The target is RuvA from Flavobacterium psychrophilum, a subunit of the complex that drives Holliday junction branch migration.

Target sequence: MIAHIQGKLVEKSPTEVVIDCNGVGYHVNISLHTYGLLPTTDFVKLFTHLIIKEDSHSLYGFAEKSEKEIFKLLISVSGIGANIARTMLSSIEPKQIINAIGSGDVGTIQSIKGIGVKTAQRTIIDLKEKVLKLYDLDQVSISQSNTNKDEALSALEVLGFIRKSAEKVVEKIVATMPDATVETIIKQALKNL

Starting nanobody (VHH) sequence: QVQLVESGGGLVQAGGSLRLSCAASGRTSDINGIGWFRQAPGKEREFVAAINWSSGSTYYADSVKGRFTISRDNAKNTVYLQMNSLKPEDTAVYYCAAFVRNRDSRDENNIEIYWGQGTQVTVSS

Co-folded model of the target and the binder:
């Protein structure tokens, strides 16, 4: 198993790169997410996953180890192959895929080209518990974000703001900064109210 | 105009207690609420506690619930923050802020904020 490739980036496109390692050029398939993270310099390190089929060997590369782990989770689902998983990572940010799976958001997963409702449902069924366990901080952040909105509104109401009017401002802040703490939401809301 | 003066800060060992005071003067009848905020070195100012001036309703940040109590003395126009079971992470400059409704504004959410000068709280381990 090839865990990473490090060498000279000699060819690149939105879907693939060639990395030269001491005279050996490795063809590596990538997502648009990884493409956007490629360095401007000559040298690159990609985390890799090798897929061996009876008639092919294909190397998939990721700028981030976290993206590689998400890719491996996705291809474990019946109906999601490596190309579909690359399309998923090209269509939606890796964090948004995790959040959709963890929250049971079939619609977001289904919106990806090549994924029907049955495959989207299977993805959530198969992966939701794994995603929640592996990314406890992300799930806590999503749940805490909703609670943090309500707590910020309560504090603002105590301070004398009208809750309904403050809600509009706070909702924009949470949409922009979904990981914001209650204190950060209050601070930002006070700038705009 | 509303002016605020904080007092009661100082150095205390972890597990200890301090009581902060925020004395309001000026047009205090227009105050809608008083909040306590804090700013640790290198961090952004964060909310600690609030009290509604007329109703006495209170709200606390999760990090201080059960340890801090906000109260008021209307006769003295003073708000207190009783801080118990202090931790090193409570070390910060503590500010009080008065939230004053502008009665001349058409916007019912037009609240002006008057800040005090701040008082240092240092909790040693």
């Amino acid at each position: 198993m090839i865990a990473h490739i490090q060498g000279k980036l000699v060819e690149k496109s939105p879907t693939e790169v060639v990395i030269d390692c001491n005279g050996v050029g490795y063809h590596v398939n990538i997502s648009l997410h990884t493409y956007g993270l490629l360095p401007t310099t000559d040298f690159v390190k990609l985390f890799t996953h090798l897929i061996i089929k009876e008639d092919s060997h294909s190397l998939y590369g990721f700028a981030e180890k976290s993206e590689k782990e998400i890719f491996k989770l996705l291809i474990s689902v019946s109906g999601i192959g490596a190309n579909i998983a690359r399309t998923m990572l090209s269509s939606i940010e890796p964090k948004q895929i995790i959040n959709a799976i963890g929250s049971g958001d079939v619609g977001t997963i289904q919106s990806i080209k090549g994924i029907g409702v049955k495959t989207a449902q299977r993805t959530i069924i198969d992966l939701k518990e794994k995603v929640l366990k592996l990314y406890d901080l992300d799930q806590v952040s999503i749940s805490q974000s909703n609670t943090n909105k309500d707590e910020a509104l309560s504090a603002l109401e105590v301070l004398g703001f009208i809750r309904k009017s403050a809600e509009k401002v706070v909702e924009k802040i949470v949409a922009t900064m979904p990981d914001a703490t209650v204190e950060t939401i209050i601070k930002q809301a006070l700038k705009n109210l | 105009q509303v002016q605020l003066v904080e007092s009661g800060g100082g150095l205390v060992q972890a597990g200890g207690s301090l009581r902060l005071s925020c004395a309001a003067s000026g047009r205090t009848s227009d105050i809608n609420g008083i909040g306590w905020f804090r700013q640790a070195p290198g961090k952004e100012r964060e909310f600690v506690a609030a009290i509604n001036w007329s109703s006495g309703s209170t709200y606390y940040a999760d990090s201080v619930k059960g340890r801090f109590t906000i109260s008021r003395d209307n006769a003295k126009n003073t708000v207190y923050l009783q801080m118990n079971s202090l931790k090193p992470e409570d070390t910060a400059v503590y500010y009080c802020a008065a939230f004053v409704r502008n009665r001349d504004s058409r916007d019912e959410n037009n609240i002006e904020i008057y800040w005090g000068q701040g008082t240092q709280v240092t909790v040693s381990s």

The site is a mostly helical surface near the target's C-terminus, drawn from the stretches Thr147 to Phe161 and Thr181 to Leu193. Numbering runs sequentially along each chain, with no antibody scheme. All structures here, and the binding verdicts based on them, are computed rather than measured. Each variant is made from the baseline, the best design so far, and compared with it.

## Variant 1: Y59T

Q: Is Y59T, in CDR2, predicted to help or harm binding?

A: Neither, really. The starting nanobody has no reliable placement on RuvA, so the old tyrosine's contacts are unknown. The new threonine lies against target Ser154, Ala155 and Val158, but brings no clear gain. The starting design remains the baseline.

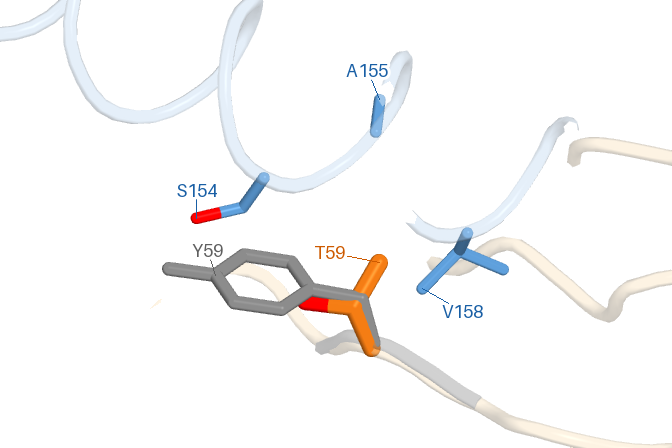
Y59T beside target Ser154, Ala155 and Val158, with the old binder laid onto the new pose (old side chain gray, new orange, target residues blue). Throughout, dashed lines are the polar contacts of just the one model drawn; the text follows the consensus of the predictions, so the two can differ.

## Variant 2: F99L

Q: Does F99L, in CDR3, raise, lower or preserve predicted binding?

A: It lowers it. Leucine is still hydrophobic but lacks the broad aromatic ring. Neither design docks convincingly, so contacts cannot explain the loss. The binder keeps Phe99.

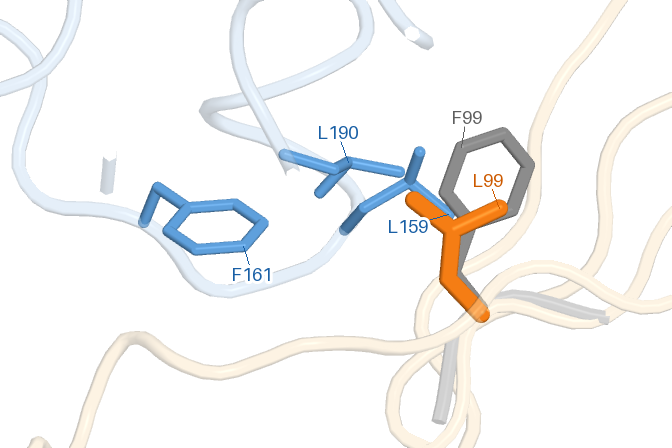
F99L near target Leu159, Phe161 and Leu190, with the old binder overlaid on the new pose.

## Variant 3: N32P/I51R

Q: With N32P/I51R, in CDR1 and CDR2 respectively, is modelled binding stronger or weaker?

A: Neither; it is about equal. Binder Pro32 rests on target Gly160, in a loop, while binder Arg51 only grazes target Val158. The baseline offers no dependable contacts for comparison, and the two effects cannot be separated. Neither substitution is kept.

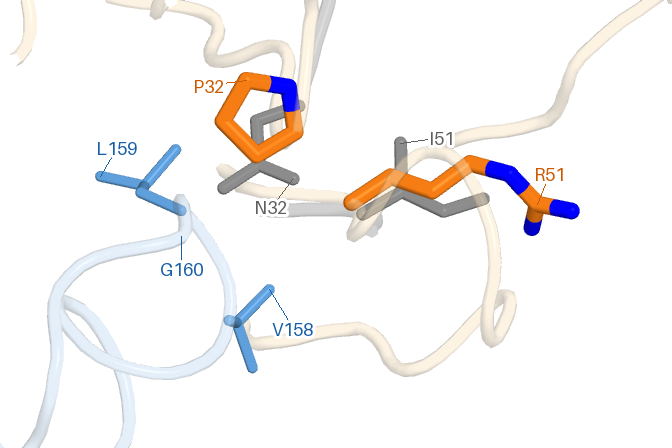
N32P/I51R with target Val158, Leu159 and Gly160.

## Variant 4: D107Y

Q: Does D107Y, in CDR3, bring stronger predicted binding than the baseline's?

A: No, the two roughly match. An aromatic ring replaces a negative charge, but the binder's placement is uncertain both before and after. The baseline stands.

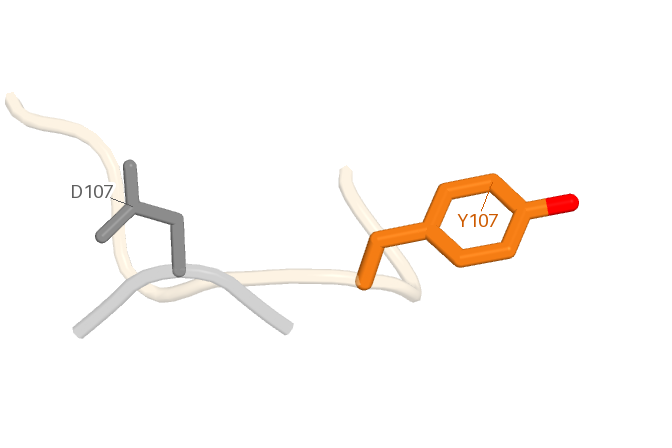
D107Y, with the old binder laid onto the new pose and no target residue near enough to draw.

## Variant 5: A50M/S57F

Q: Is the CDR2 pair A50M/S57F expected to help or harm binding?

A: It helps. A credible pose emerges, with binder Met50 against target Val158 and Leu159, and binder Phe57 also against that valine. Larger nonpolar side chains plausibly cover this hydrophobic patch of helix better than alanine and serine can, although neither substitution can be credited alone. This variant becomes the baseline.

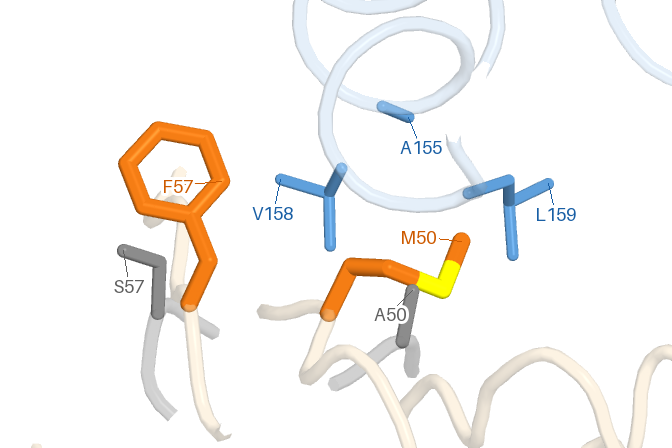
A50M/S57F with target Ala155, Val158 and Leu159.

## Variant 6: N32I

Q: Does N32I, in CDR1, raise, lower or preserve computed binding?

A: It raises it. Binder Asn32 hydrogen-bonds to the backbone of target Leu159, whereas Ile32 makes nonpolar contact with that leucine. Burying hydrophobic surface seems to be worth more here than a hydrogen bond that water could also supply. The gain comes even though binder Ile111 loses contact with target Phe161. N32I is carried forward.

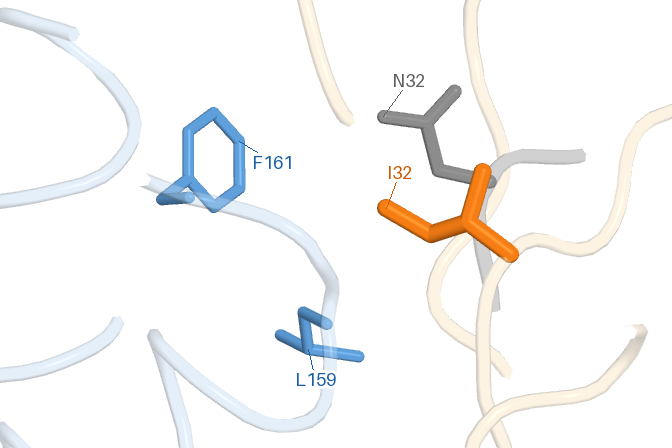
N32I with target Leu159 and Phe161.

## Variant 7: Y59H/F99W

Q: Is predicted binding stronger or weaker with Y59H/F99W, which alters CDR2 and CDR3?

A: Much weaker. Binder Tyr59 touches target Glu151 and Ser154, and histidine keeps only the serine. Binder Phe99 sits against target Leu159, Ile186 and Leu190, and tryptophan gives up Leu190.

Elsewhere, binder Phe47 and Ile113 part from target Ala155 and Lys187 respectively, while binder Met50 and Ile111 pick up target Ala155 and Phe161. This suggests a wider shift in fit, but this variant cannot assign it to either substitution. Both are dropped.

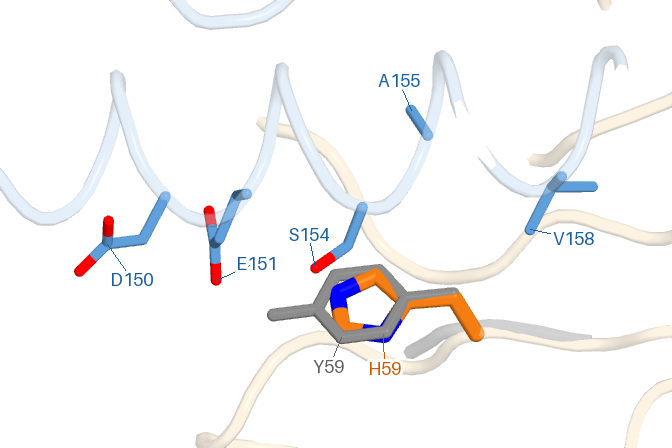
Y59H with target Asp150, Glu151, Ser154, Ala155 and Val158.

## Variant 8: Y59T

Q: Does Y59T bring stronger modelled binding than that of the current baseline?

A: Yes. Where binder Tyr59 meets target Glu151 and Ser154, the compact threonine settles against Ser154, Ala155 and Val158, small side chains that may suit its short reach. The same substitution makes the same contacts in variant 1 to no advantage, so its value probably depends on the substitutions gained since. Y59T joins the baseline.

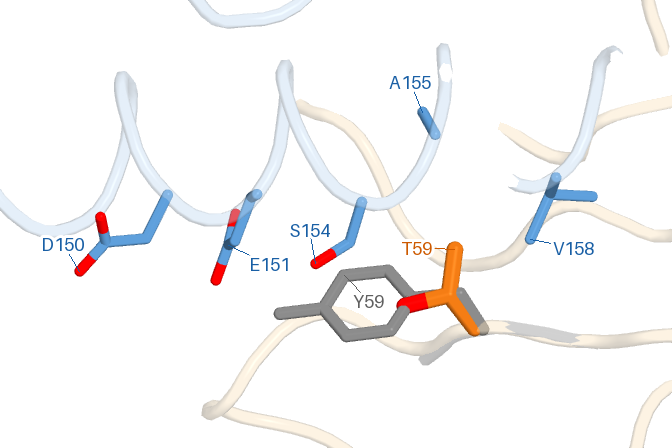
Y59T with target Asp150, Glu151, Ser154, Ala155 and Val158.

## Variant 9: N52G

Q: Does N52G, in CDR2, help or harm predicted binding?

A: Neither, really. Binder Asn52 leans on target Val158 and hydrogen-bonds to its backbone, while glycine hardly reaches it. Those interactions may add little overall, or glycine's flexibility may offset their loss. The baseline keeps Asn52.

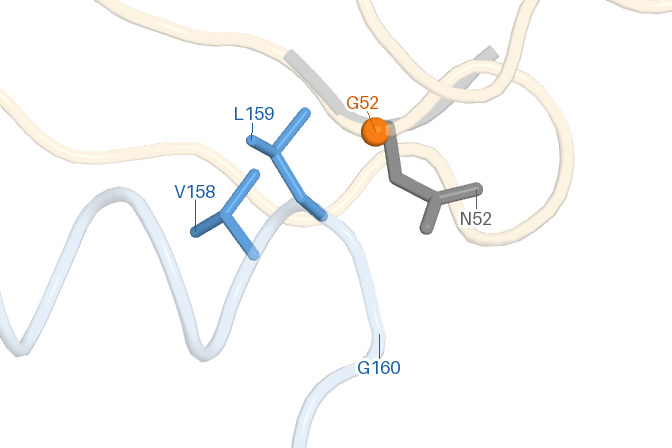
N52G with target Val158, Leu159 and Gly160.

## Variant 10: I32F

Q: Is I32F, in CDR1, expected to raise, lower or preserve binding?

A: It preserves it. Isoleucine and phenylalanine both lie against target Leu159. Either hydrophobic shape apparently covers the leucine adequately, and the larger ring adds no evident benefit. Binder Ile32 stays.

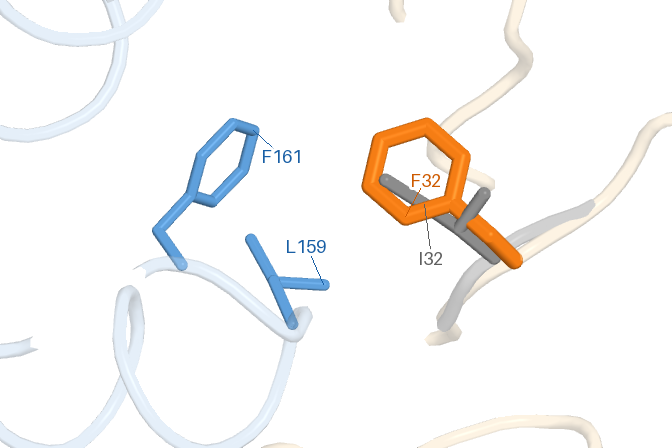
I32F with target Leu159 and Phe161.

## Variant 11: I113T

Q: Which describes computed binding after I113T, in CDR3: stronger or weaker?

A: Weaker. Binder Ile113 rests on target Lys187, whereas threonine makes no consistent target contact. Lysine has a long hydrocarbon stem, which isoleucine probably covers better than a smaller, more polar residue. A potentially repulsive approach between binder Arg45 and the same lysine also disappears, without rescuing the variant. The baseline is unchanged.

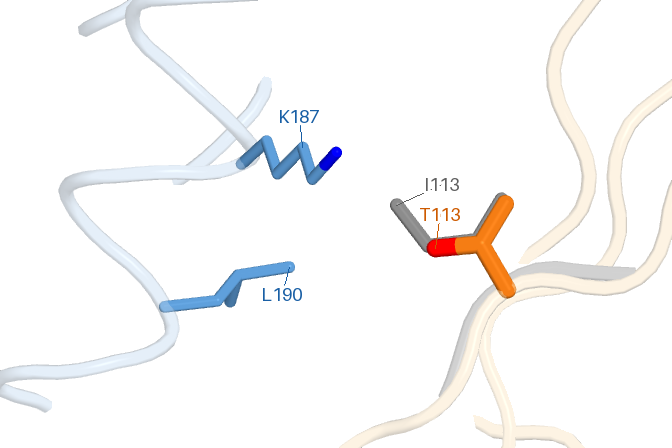
I113T with target Lys187 and Leu190.

## Variant 12: T59I

Q: Does T59I, in CDR2, give stronger predicted binding than the baseline?

A: No, it weakens. Isoleucine retains threonine's contacts with target Ser154 and Val158 but loses Ala155, as does binder Phe47. The extra bulk or the missing hydroxyl may disturb a close fit against the helix, so greater hydrophobicity is no guarantee of a gain. Binder Thr59 stays.

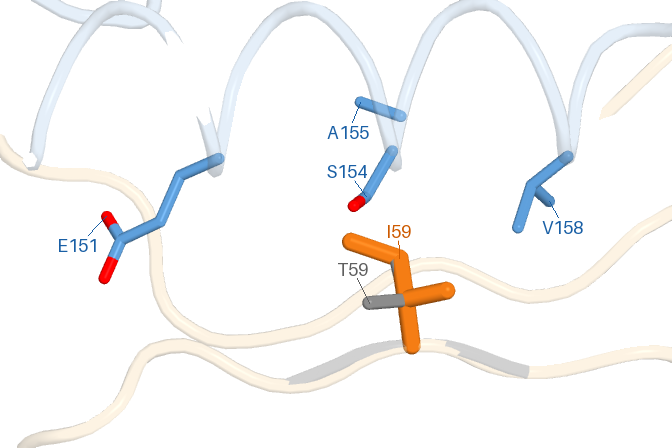
T59I near target Glu151, Ser154, Ala155 and Val158, with the old binder overlaid on the new pose.

## Variant 13: F57W

Q: Does F57W, in CDR2, help or harm modelled binding?

A: Neither to any clear degree. In this baseline, binder Phe57 only brushes target Val158. Tryptophan makes fuller contact with it and reaches target Glu157, but the added contact brings no advantage, perhaps because it lies at the rim of the interface. F57W is not kept.

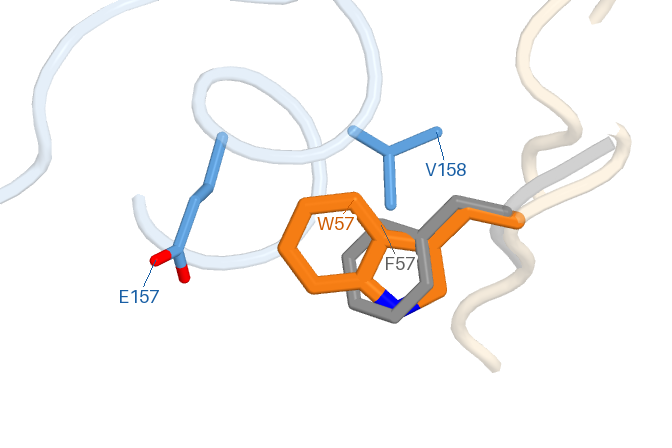
F57W with target Glu157 and Val158.

## Variant 14: N52L

Q: Does N52L, in CDR2, raise, lower or preserve predicted binding?

A: It lowers it sharply, and the binder no longer has a trustworthy pose. Leucine's side chain cannot reproduce the hydrogen bond from binder Asn52 to the backbone of target Val158. Yet glycine lacks that bond too and is tolerated, so the likelier problem is a bulky nonpolar group crowding a polar backbone. The binder retains Asn52.

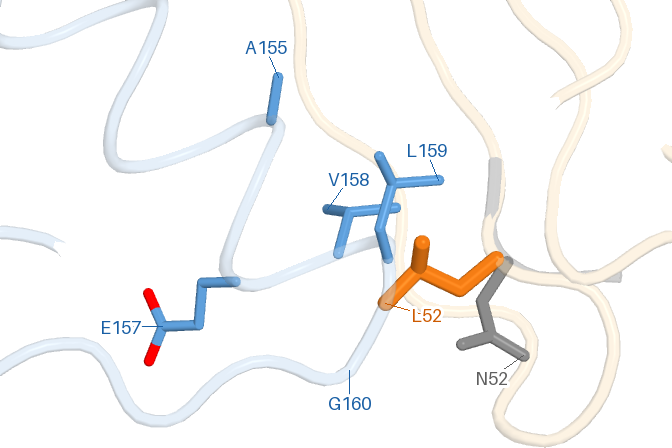
N52L laid onto the earlier design's pose, with target Ala155, Glu157, Val158, Leu159 and Gly160.

## Variant 15: F57Y

Q: Is binding expected to be stronger or weaker with F57Y, in CDR2?

A: Neither; it is about equal. Tyrosine, like phenylalanine, only skims target Val158, and its hydroxyl finds no evident partner. This again fits a peripheral position. Binder Phe57 remains.

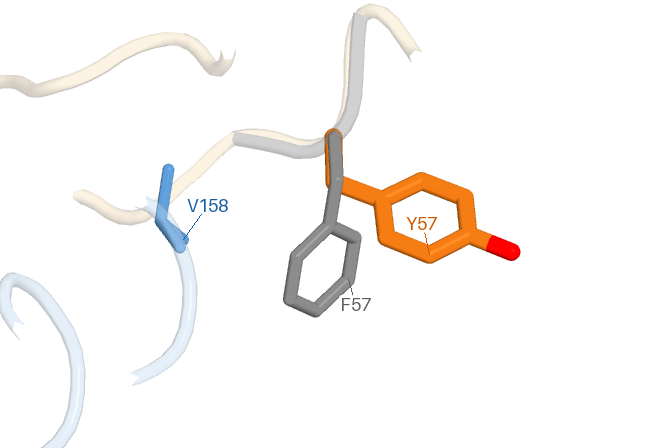
F57Y with target Val158.

## Variant 16: F99W

Q: Does F99W alone, in CDR3, bring stronger computed binding than the baseline's?

A: No, they are about level. Tryptophan keeps target Leu159 and Ile186 but loses Leu190. Binder Ile111 gains target Phe161, while binder Phe47 and Thr59 lose target Ala155. This tolerance suggests that the large drop in variant 7 comes from Y59H or from the combination, though Y59H is never tried alone. Binder Phe99 stays.

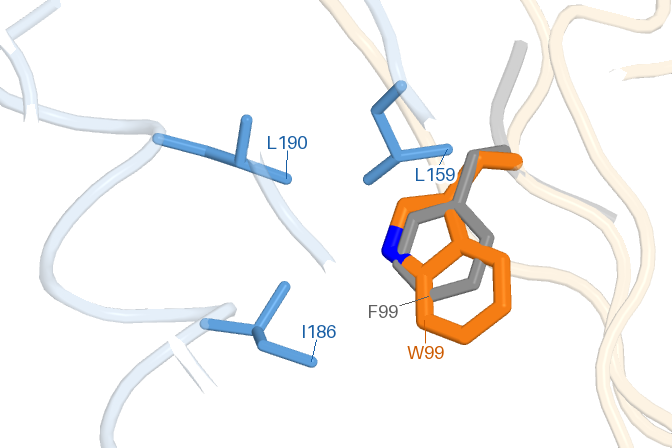
F99W with target Leu159, Ile186 and Leu190.

## What this target wants

The best design is variant 8, carrying N32I/A50M/S57F/Y59T. Its predicted binding is far better than the starting nanobody's, and its modelled interface is moderately confident.

Final sequence: QVQLVESGGGLVQAGGSLRLSCAASGRTSDIIGIGWFRQAPGKEREFVAMINWSSGFTTYADSVKGRFTISRDNAKNTVYLQMNSLKPEDTAVYYCAAFVRNRDSRDENNIEIYWGQGTQVTVSS

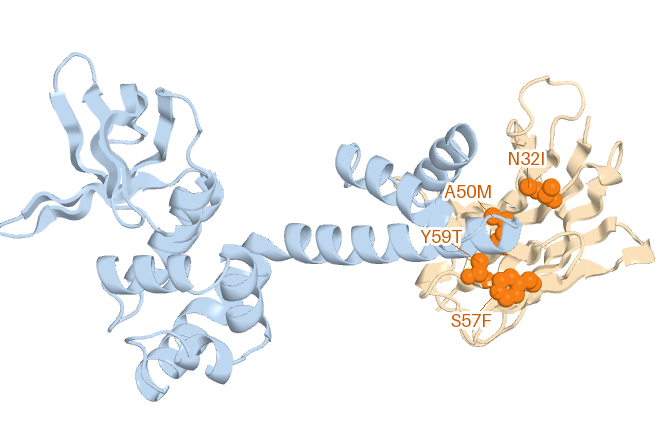
The final complex, with the target pale blue, the binder pale orange and the side chains that differ from the start as orange spheres.

The predictions favor hydrophobic cover for target Val158, Leu159, Ile186 and Leu190. On the binder, that means Met50 (introduced together with Phe57), isoleucine or phenylalanine at 32, and an aromatic ring at 99. They also favor compact Thr59 beside target Ala155, and nonpolar Ile113 against target Lys187. Binder position 57 accepts phenylalanine, tyrosine or tryptophan, and position 52 accepts asparagine or glycine.

Other modelled contacts go untested by substitution. Binder framework residues Phe37 and Trp115 touch target Glu183, which forms a salt bridge with binder Arg45. Binder Phe47 lies against target Glu151, Ala155 and Val182, and binder Asn109 hydrogen-bonds to the backbone of target Leu193.

The predictions most strongly disfavor leucine at binder position 52 and the Y59H/F99W pair. They also argue against isoleucine at 59, threonine at 113 and, at least in the starting design, leucine at 99.